User: Which surface of the target, a HEAT repeat domain-containing protein from Bacteroidales, does this 72-residue minibinder cover? I have two sequences to start from.
Target: MISNEDDRVITDLAAGKITLDEFYKRFSIDLLSNPHSLREMWKMAIQEKDKETMQNVLYVECYLYCDKYGPWRPDDYYIEDIRRLMKEYWHEQHEELLDILIAVRDDKKDERLYIDVLHTTFPYYEDQEAEETFMVPIWTKCIWKLASIGTPTAIKSVKELKNSPYEYIRNTVEQQYELHGWNK
Starting binder: SSEIVEELFKIFREKVEANKDPDSEKIRKLTKKIFFFLNKVKSIENSGSDDAYSQFLIDQLTDRVIRLLKKL

Model: It covers a groove-like face built mostly from target helices. One edge carries the target's Asp7, Ile10, Ala14 and Ala15, the middle has Glu52, Asn56, Tyr59 and Cys62, and further on come Glu95, Glu96 and Asp99, then Phe134, Pro137, Lys141 and Trp144. So greasy patches alternate with acidic ones. The binder lays its helix 2 along the middle, with helix 1 at the Ala14 edge and helix 3 near Trp144. Structures and binding effects alike come from a prediction model; no laboratory test stands behind them.

User: The starting design is the first parent, then. Following p.Thr31Ile on helix 2, how does the mutant compare with it in binding?

Model: It is predicted to bind comparably, so the parent stays. The binder's Thr31 packs on the target's Ala14 and Ala15; Ile31 keeps both and adds Thr11. Elsewhere, the binder's Lys40 loses its salt bridge with the target's Asp99, which may offset the extra greasy contact.

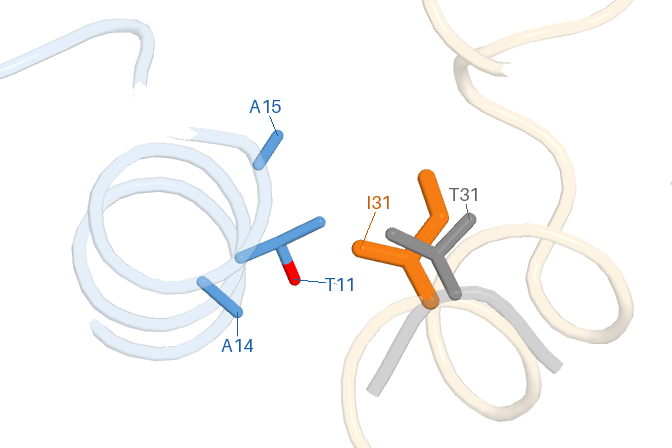
p.Thr31Ile beside the target's Thr11, Ala14 and Ala15, with the old side chain in gray, the new one in orange and the target in blue. The close-ups each come from a single predicted structure, whose polar contacts are dashed; the text counts only contacts that most of the models share.

User: Does the binder bind the target better with p.Phe37Tyr, also on helix 2?

Model: No, about the same, by prediction, and the parent is unchanged. Phe37 only grazes the target's Glu95, and Tyr37 only grazes Glu95 and Phe134. The new hydroxyl finds no hydrogen bond here, which probably leaves little to gain.

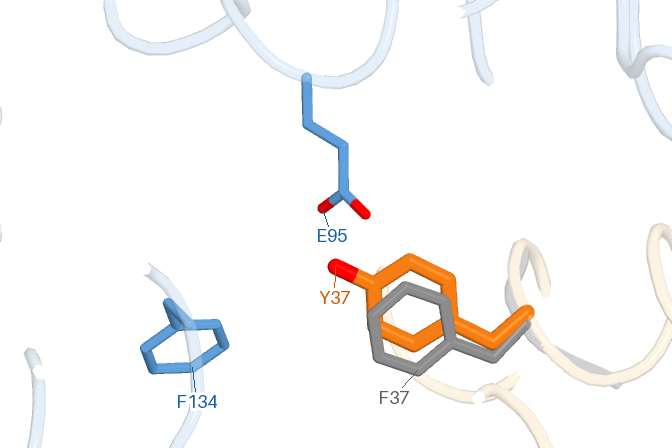
p.Phe37Tyr near the target's Glu95 and Phe134.

User: Should p.Ser43His, near the end of helix 2, go into the affinity-maturation round?

Model: Optional; predicted binding seems unaffected, and the parent stays. Ser43 has only light contact with the target's Cys66, Gly70 and Pro71. His43 hydrogen-bonds to the backbone of Cys66 and packs on the other two. The contacts don't explain why that brings no benefit.

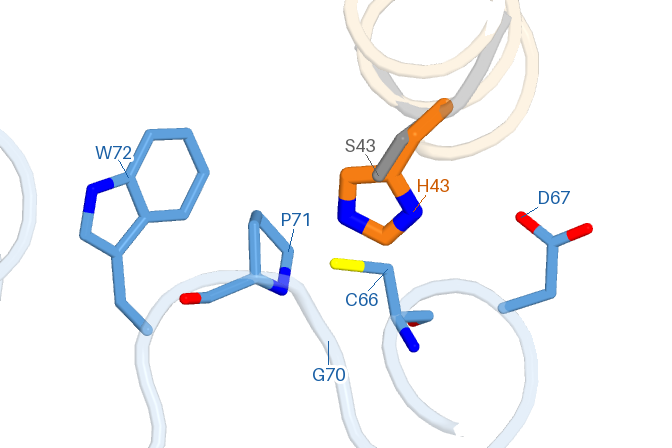
p.Ser43His facing the target's Cys66, Gly70, Pro71 and Trp72.

User: Does p.Lys32Trp/p.Phe56Tyr/p.Arg64Met reduce the binder's affinity for the target?

Model: Yes, it is predicted to reduce it greatly, so the parent stays. Lys32, mid-helix 2, gives up a salt bridge with the target's Asp7 and a hydrogen bond to Asn56; Trp32 packs on Ile10, Gln55 and Tyr59 instead. On helix 3, Tyr56 keeps Thr140 and Trp144 but loses Tyr168, while Met64 still packs on Pro137 without Arg64's salt bridge to Glu95. Losing two positive charges beside target acids may well hurt, but the edits came together, so the blame can't be divided.

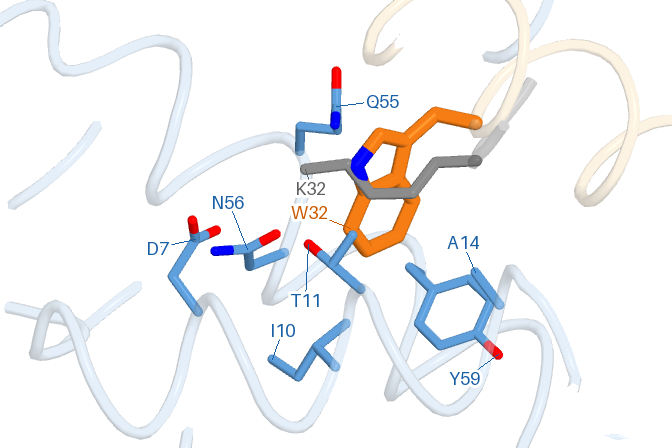
p.Lys32Trp among the target's Asp7, Ile10, Gln55, Asn56 and Tyr59.

User: Is p.Phe36Tyr, in the middle of helix 2, a gain-of-affinity substitution?

Model: Yes, affinity is predicted to improve, and Tyr36 is carried into the new parent. Phe36 packs on the target's Tyr59, Cys62 and Glu96. Tyr36 keeps all three and adds a hydrogen bond to Asp99. An aromatic ring with a polar tip seems to suit a spot where grease meets acid.

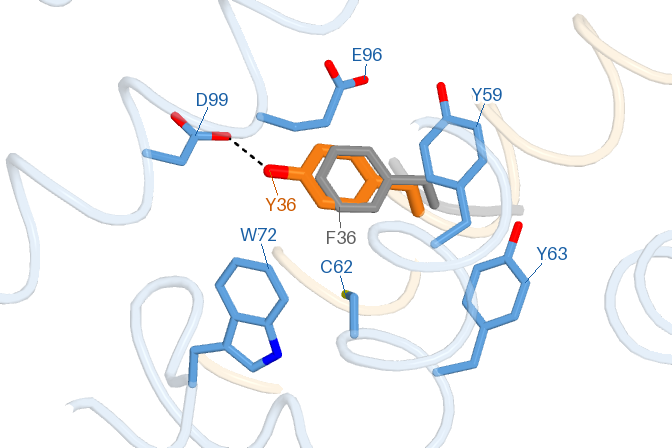
p.Phe36Tyr with the target's Tyr59, Cys62, Glu96 and Asp99.

User: True or false: p.Phe35Ser/p.Phe37Tyr/p.Ala52Pro strengthens binding to the target.

Model: True, binding is predicted to improve, and all three edits join Tyr36 in the parent. Phe35 packs on the target's Ala14 and Tyr63; Ser35 hydrogen-bonds to Ala14's backbone and to Tyr59. Tyr37 now hydrogen-bonds to Glu95 and Glu96. Pro52, on helix 3, packs on Trp144 just as Ala52 did. The new polar contacts may account for the gain, but the set can't be split: p.Phe37Tyr alone was neutral in the starting design.

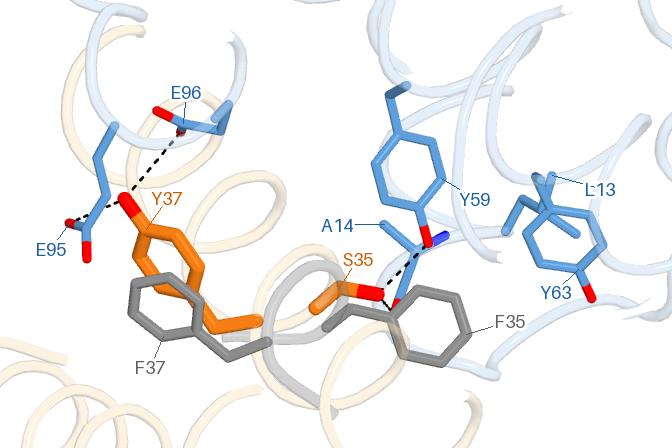
p.Phe35Ser and p.Phe37Tyr with the target's Ala14, Tyr59, Glu95 and Glu96.

User: Following p.Arg13Ile/p.Ser43Gln/p.Leu68Lys, spread over the three helices, how does the mutant compare with this parent?

Model: It is predicted to bind far worse, so the parent stands. Leu68 packs on the target's Phe134, whereas Lys68 has no steady contact. Gln43 packs on Pro71 and Trp72, where Ser43 had only Trp72. Arg13 grazes Ala15 and Gly16; Ile13 keeps only Ala15. A charged lysine is a poor match for Phe134, which may contribute, though nothing here isolates it.

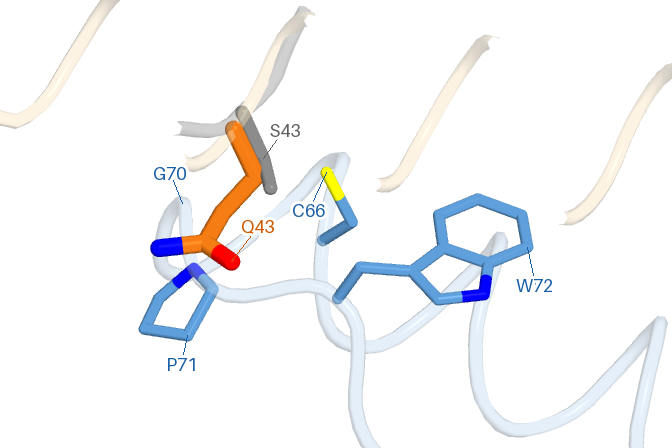
p.Ser43Gln by the target's Gly70, Pro71 and Trp72.

User: Does the binder bind better with p.Lys29Tyr/p.Phe56Gln/p.Gln60Tyr?

Model: No, far worse, by prediction; the parent is kept. Tyr29 packs on the target's Lys51, Glu52, Gln55 and Glu92, but Lys29's salt bridge with Glu92 is gone. Gln56 touches Tyr168 in place of Phe56's Thr140, Lys141 and Trp144. Tyr60 packs on Pro137 and its neighbours, losing Gln60's hydrogen bonds to Pro137's backbone and to Thr140. The binder also settles in a shifted position, perhaps because the bulkier Tyr60 needs room, but the three effects can't be separated.

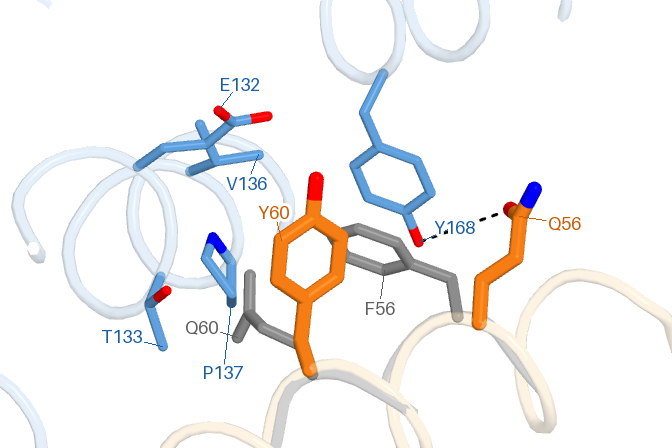
p.Gln60Tyr and p.Phe56Gln near the target's Thr133, Val136, Pro137 and Tyr168, with the old binder laid onto the new pose.

User: Should p.Lys33Asn, on helix 2, go into the affinity-maturation round?

Model: No; it seems to undermine predicted binding severely, and the parent stays. Lys33 forms a salt bridge with the target's Glu96 and hydrogen-bonds to the backbone of Glu92. Asn33 has a hydrogen bond to Gln55 instead. Being neutral, it can't replace the charge pairing, which is the likely reason.

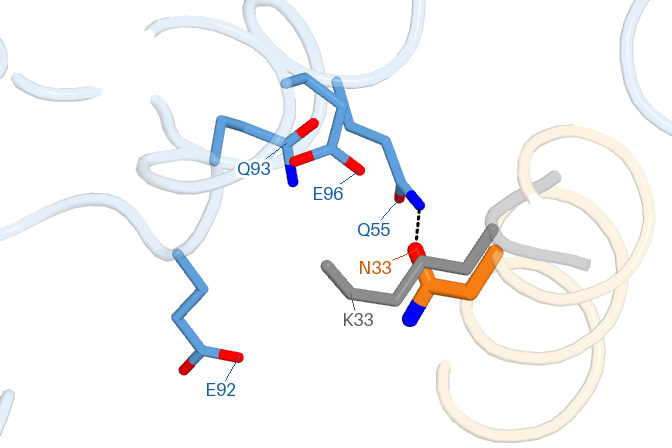
p.Lys33Asn with the target's Gln55, Glu92 and Glu96.

User: Does p.Phe12Val, on helix 1, reduce the binder's affinity?

Model: Yes, it is predicted to reduce it greatly, so the parent is unchanged. Phe12 packs on the target's Ala14 and Ala15; Val12 merely grazes Ala15. The smaller side chain probably leaves this greasy edge poorly filled. The binder's Tyr36 also loses contacts with the target's Leu58 and Trp72.

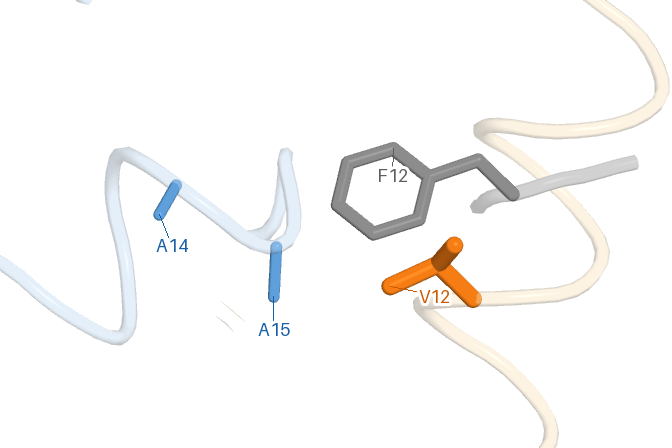
p.Phe12Val at the target's Ala14 and Ala15.

User: Is p.Asn39Asp, on helix 2, a gain-of-affinity substitution?

Model: No, it is predicted to reduce affinity, and the parent stays. Asn39 and Asp39 both pack on the target's Trp72. The edit adds a negative charge, but the contacts don't show why that should cost binding.

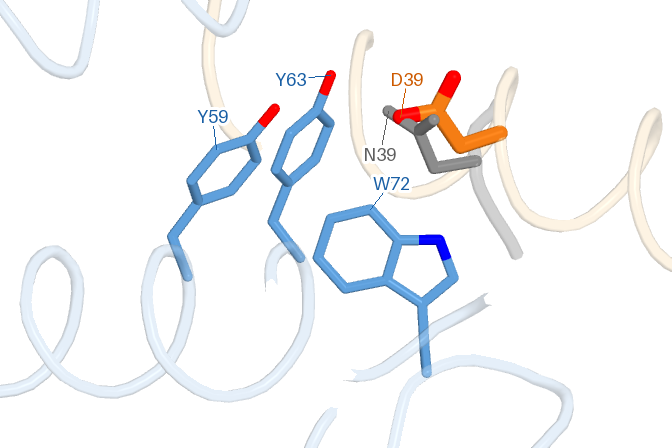
p.Asn39Asp over the target's Trp72, with Tyr59 and Tyr63 nearby.

User: True or false: p.Tyr36Arg strengthens binding to the target.

Model: False; binding is predicted to get weaker, so Tyr36 stays in the parent. Tyr36 here packs on the target's Leu58, Tyr59, Cys62, Trp72 and Glu96, and hydrogen-bonds to Glu96's backbone. Arg36 makes salt bridges with Glu96 and Asp99 but keeps none of the other packing. Charge pairing apparently doesn't repay the lost aromatic contact.

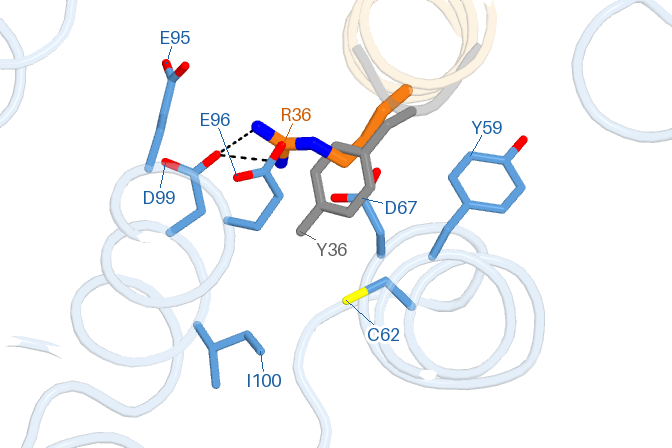
p.Tyr36Arg with the target's Tyr59, Cys62, Glu96 and Asp99.

User: Following p.Arg67Gln, on helix 3, how does the mutant compare with the parent?

Model: It is predicted to bind comparably, and the parent is kept. Arg67 grazes the target's Thr133; Gln67 packs on it. One small contact at the rim probably carries little weight either way.

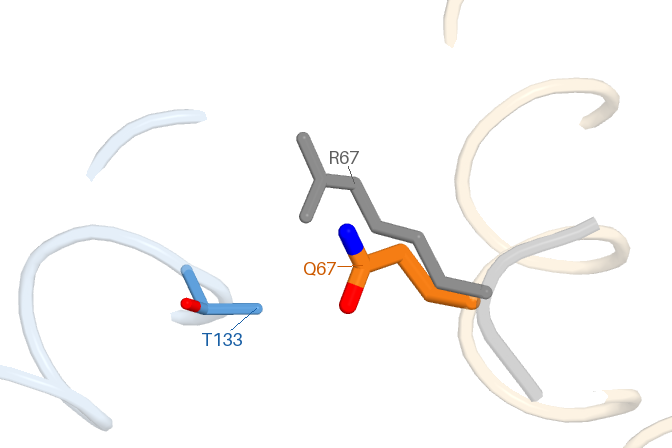
p.Arg67Gln beside the target's Thr133.

User: Does the binder bind better with p.Phe56Tyr as a single edit?

Model: No, worse, by prediction; Phe56 stays. It packs on the target's Thr140, Lys141 and Trp144, while Tyr56 keeps only Trp144. The added polar hydroxyl seems ill suited to this packing spot.

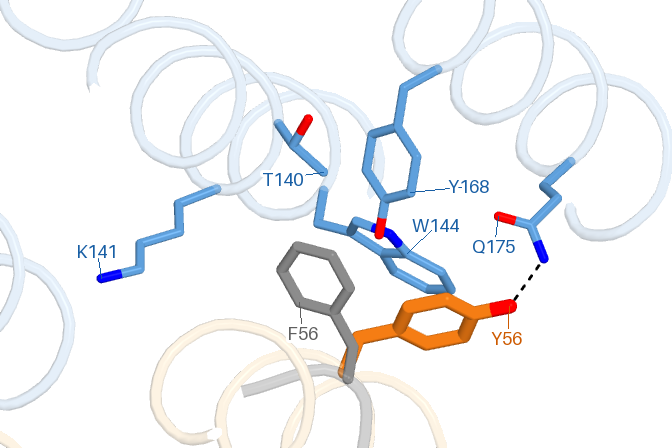
p.Phe56Tyr near the target's Thr140, Lys141 and Trp144.

User: Should p.Arg13Tyr, on helix 1, go into the affinity-maturation round?

Model: No; it seems to undermine predicted binding, and the parent stays. Tyr13 packs on the target's Ala15 and Gly16, which Arg13 only grazes. Yet the binder's Tyr36 loses its contacts with the target's Leu58 and Trp72, which may outweigh that local gain.

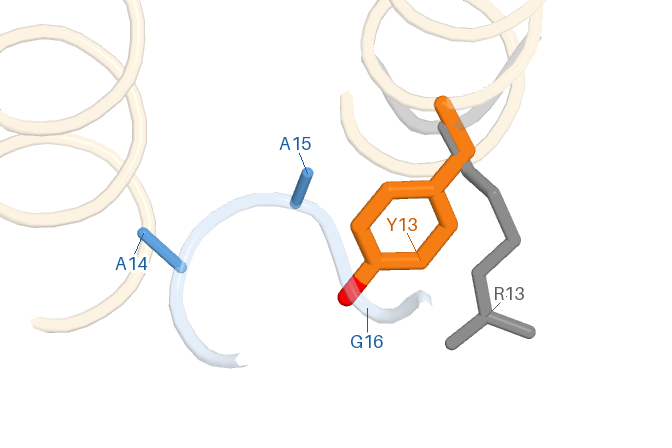
p.Arg13Tyr at the target's Ala14, Ala15 and Gly16.

User: Does p.Glu17Arg, also on helix 1, reduce the binder's affinity?

Model: No, it is predicted to leave it as is, and the parent doesn't change. The binder's Glu17 grazes the target's Lys17, and Arg17 has no steady contact. So slight a touch probably matters little, even with the charge reversed.

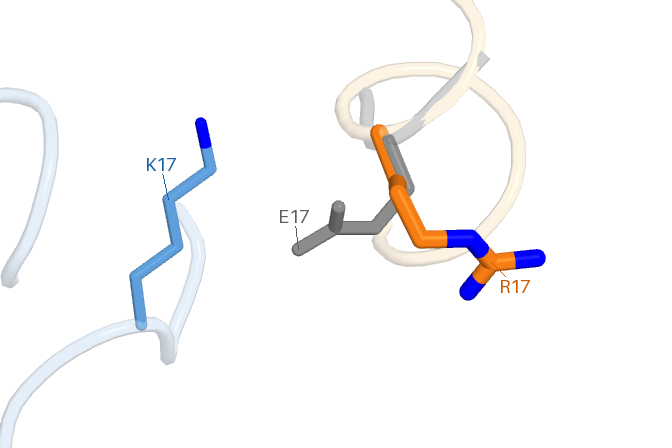
p.Glu17Arg near the target's Lys17.

User: Is p.Lys32Glu a gain-of-affinity substitution?

Model: No, it is predicted to reduce affinity, so Lys32 stays. Lys32 has a salt bridge with the target's Asp7, packs on Gln55 and Asn56, and hydrogen-bonds to Asn56. Glu32 keeps only a hydrogen bond to Gln55. A negative side chain can't pair with Asp7 and would tend to be repelled by it.

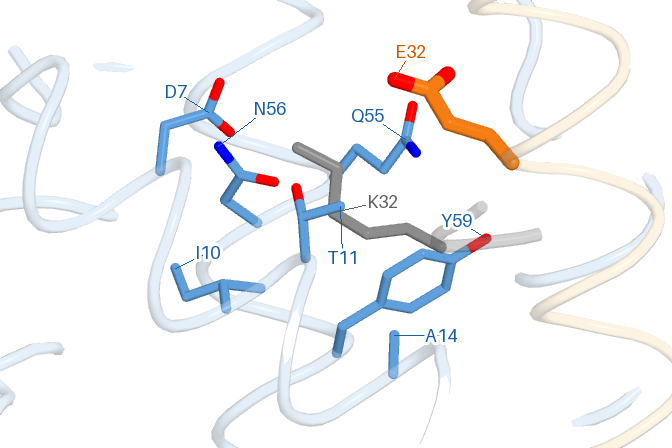
p.Lys32Glu with the target's Asp7, Gln55 and Asn56.

User: Which design is the best overall, and what does this target want from a binder?

Model: The best is the parent carrying p.Phe35Ser/p.Phe36Tyr/p.Phe37Tyr/p.Ala52Pro, predicted to bind far better than the starting design.
Final binder: SSEIVEELFKIFREKVEANKDPDSEKIRKLTKKISYYLNKVKSIENSGSDDPYSQFLIDQLTDRVIRLLKKL

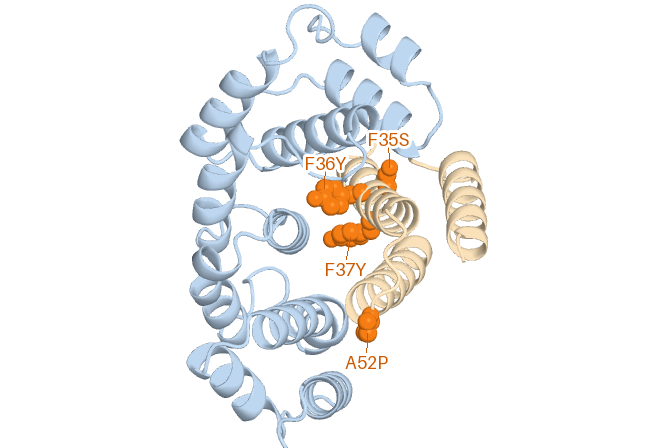
The whole final complex, with the target in pale blue, the binder in pale orange and the side chains that differ from the start as orange spheres.

Model: Helix 2 carries the centre of the interface. At position 36 the predictions favor tyrosine, which combines broad packing with hydrogen bonding; phenylalanine does less well, and arginine gives up too much packing. Positions 32 and 33 want lysine, facing the target's Asp7 and Glu96, so avoid neutral or negative replacements there. Position 39 prefers neutral asparagine to aspartate, for reasons the contacts leave open. Ser35, Tyr37 and Pro52 are favored as a set, with no single one proven.

On helix 1, position 12 needs a large aromatic against the target's Ala14 and Ala15. Arg13 is best left alone, though its own contacts are slight. On helix 3, position 56 wants phenylalanine by the target's Trp144, without an added hydroxyl. Lys29, Gln60, Arg64 and Leu68 look worth keeping for their contacts, but they were changed only alongside other edits, so that advice is tentative. Positions 17, 31 and 67 tolerated the single edits tried, as position 43 did with histidine, and offer freedom rather than affinity.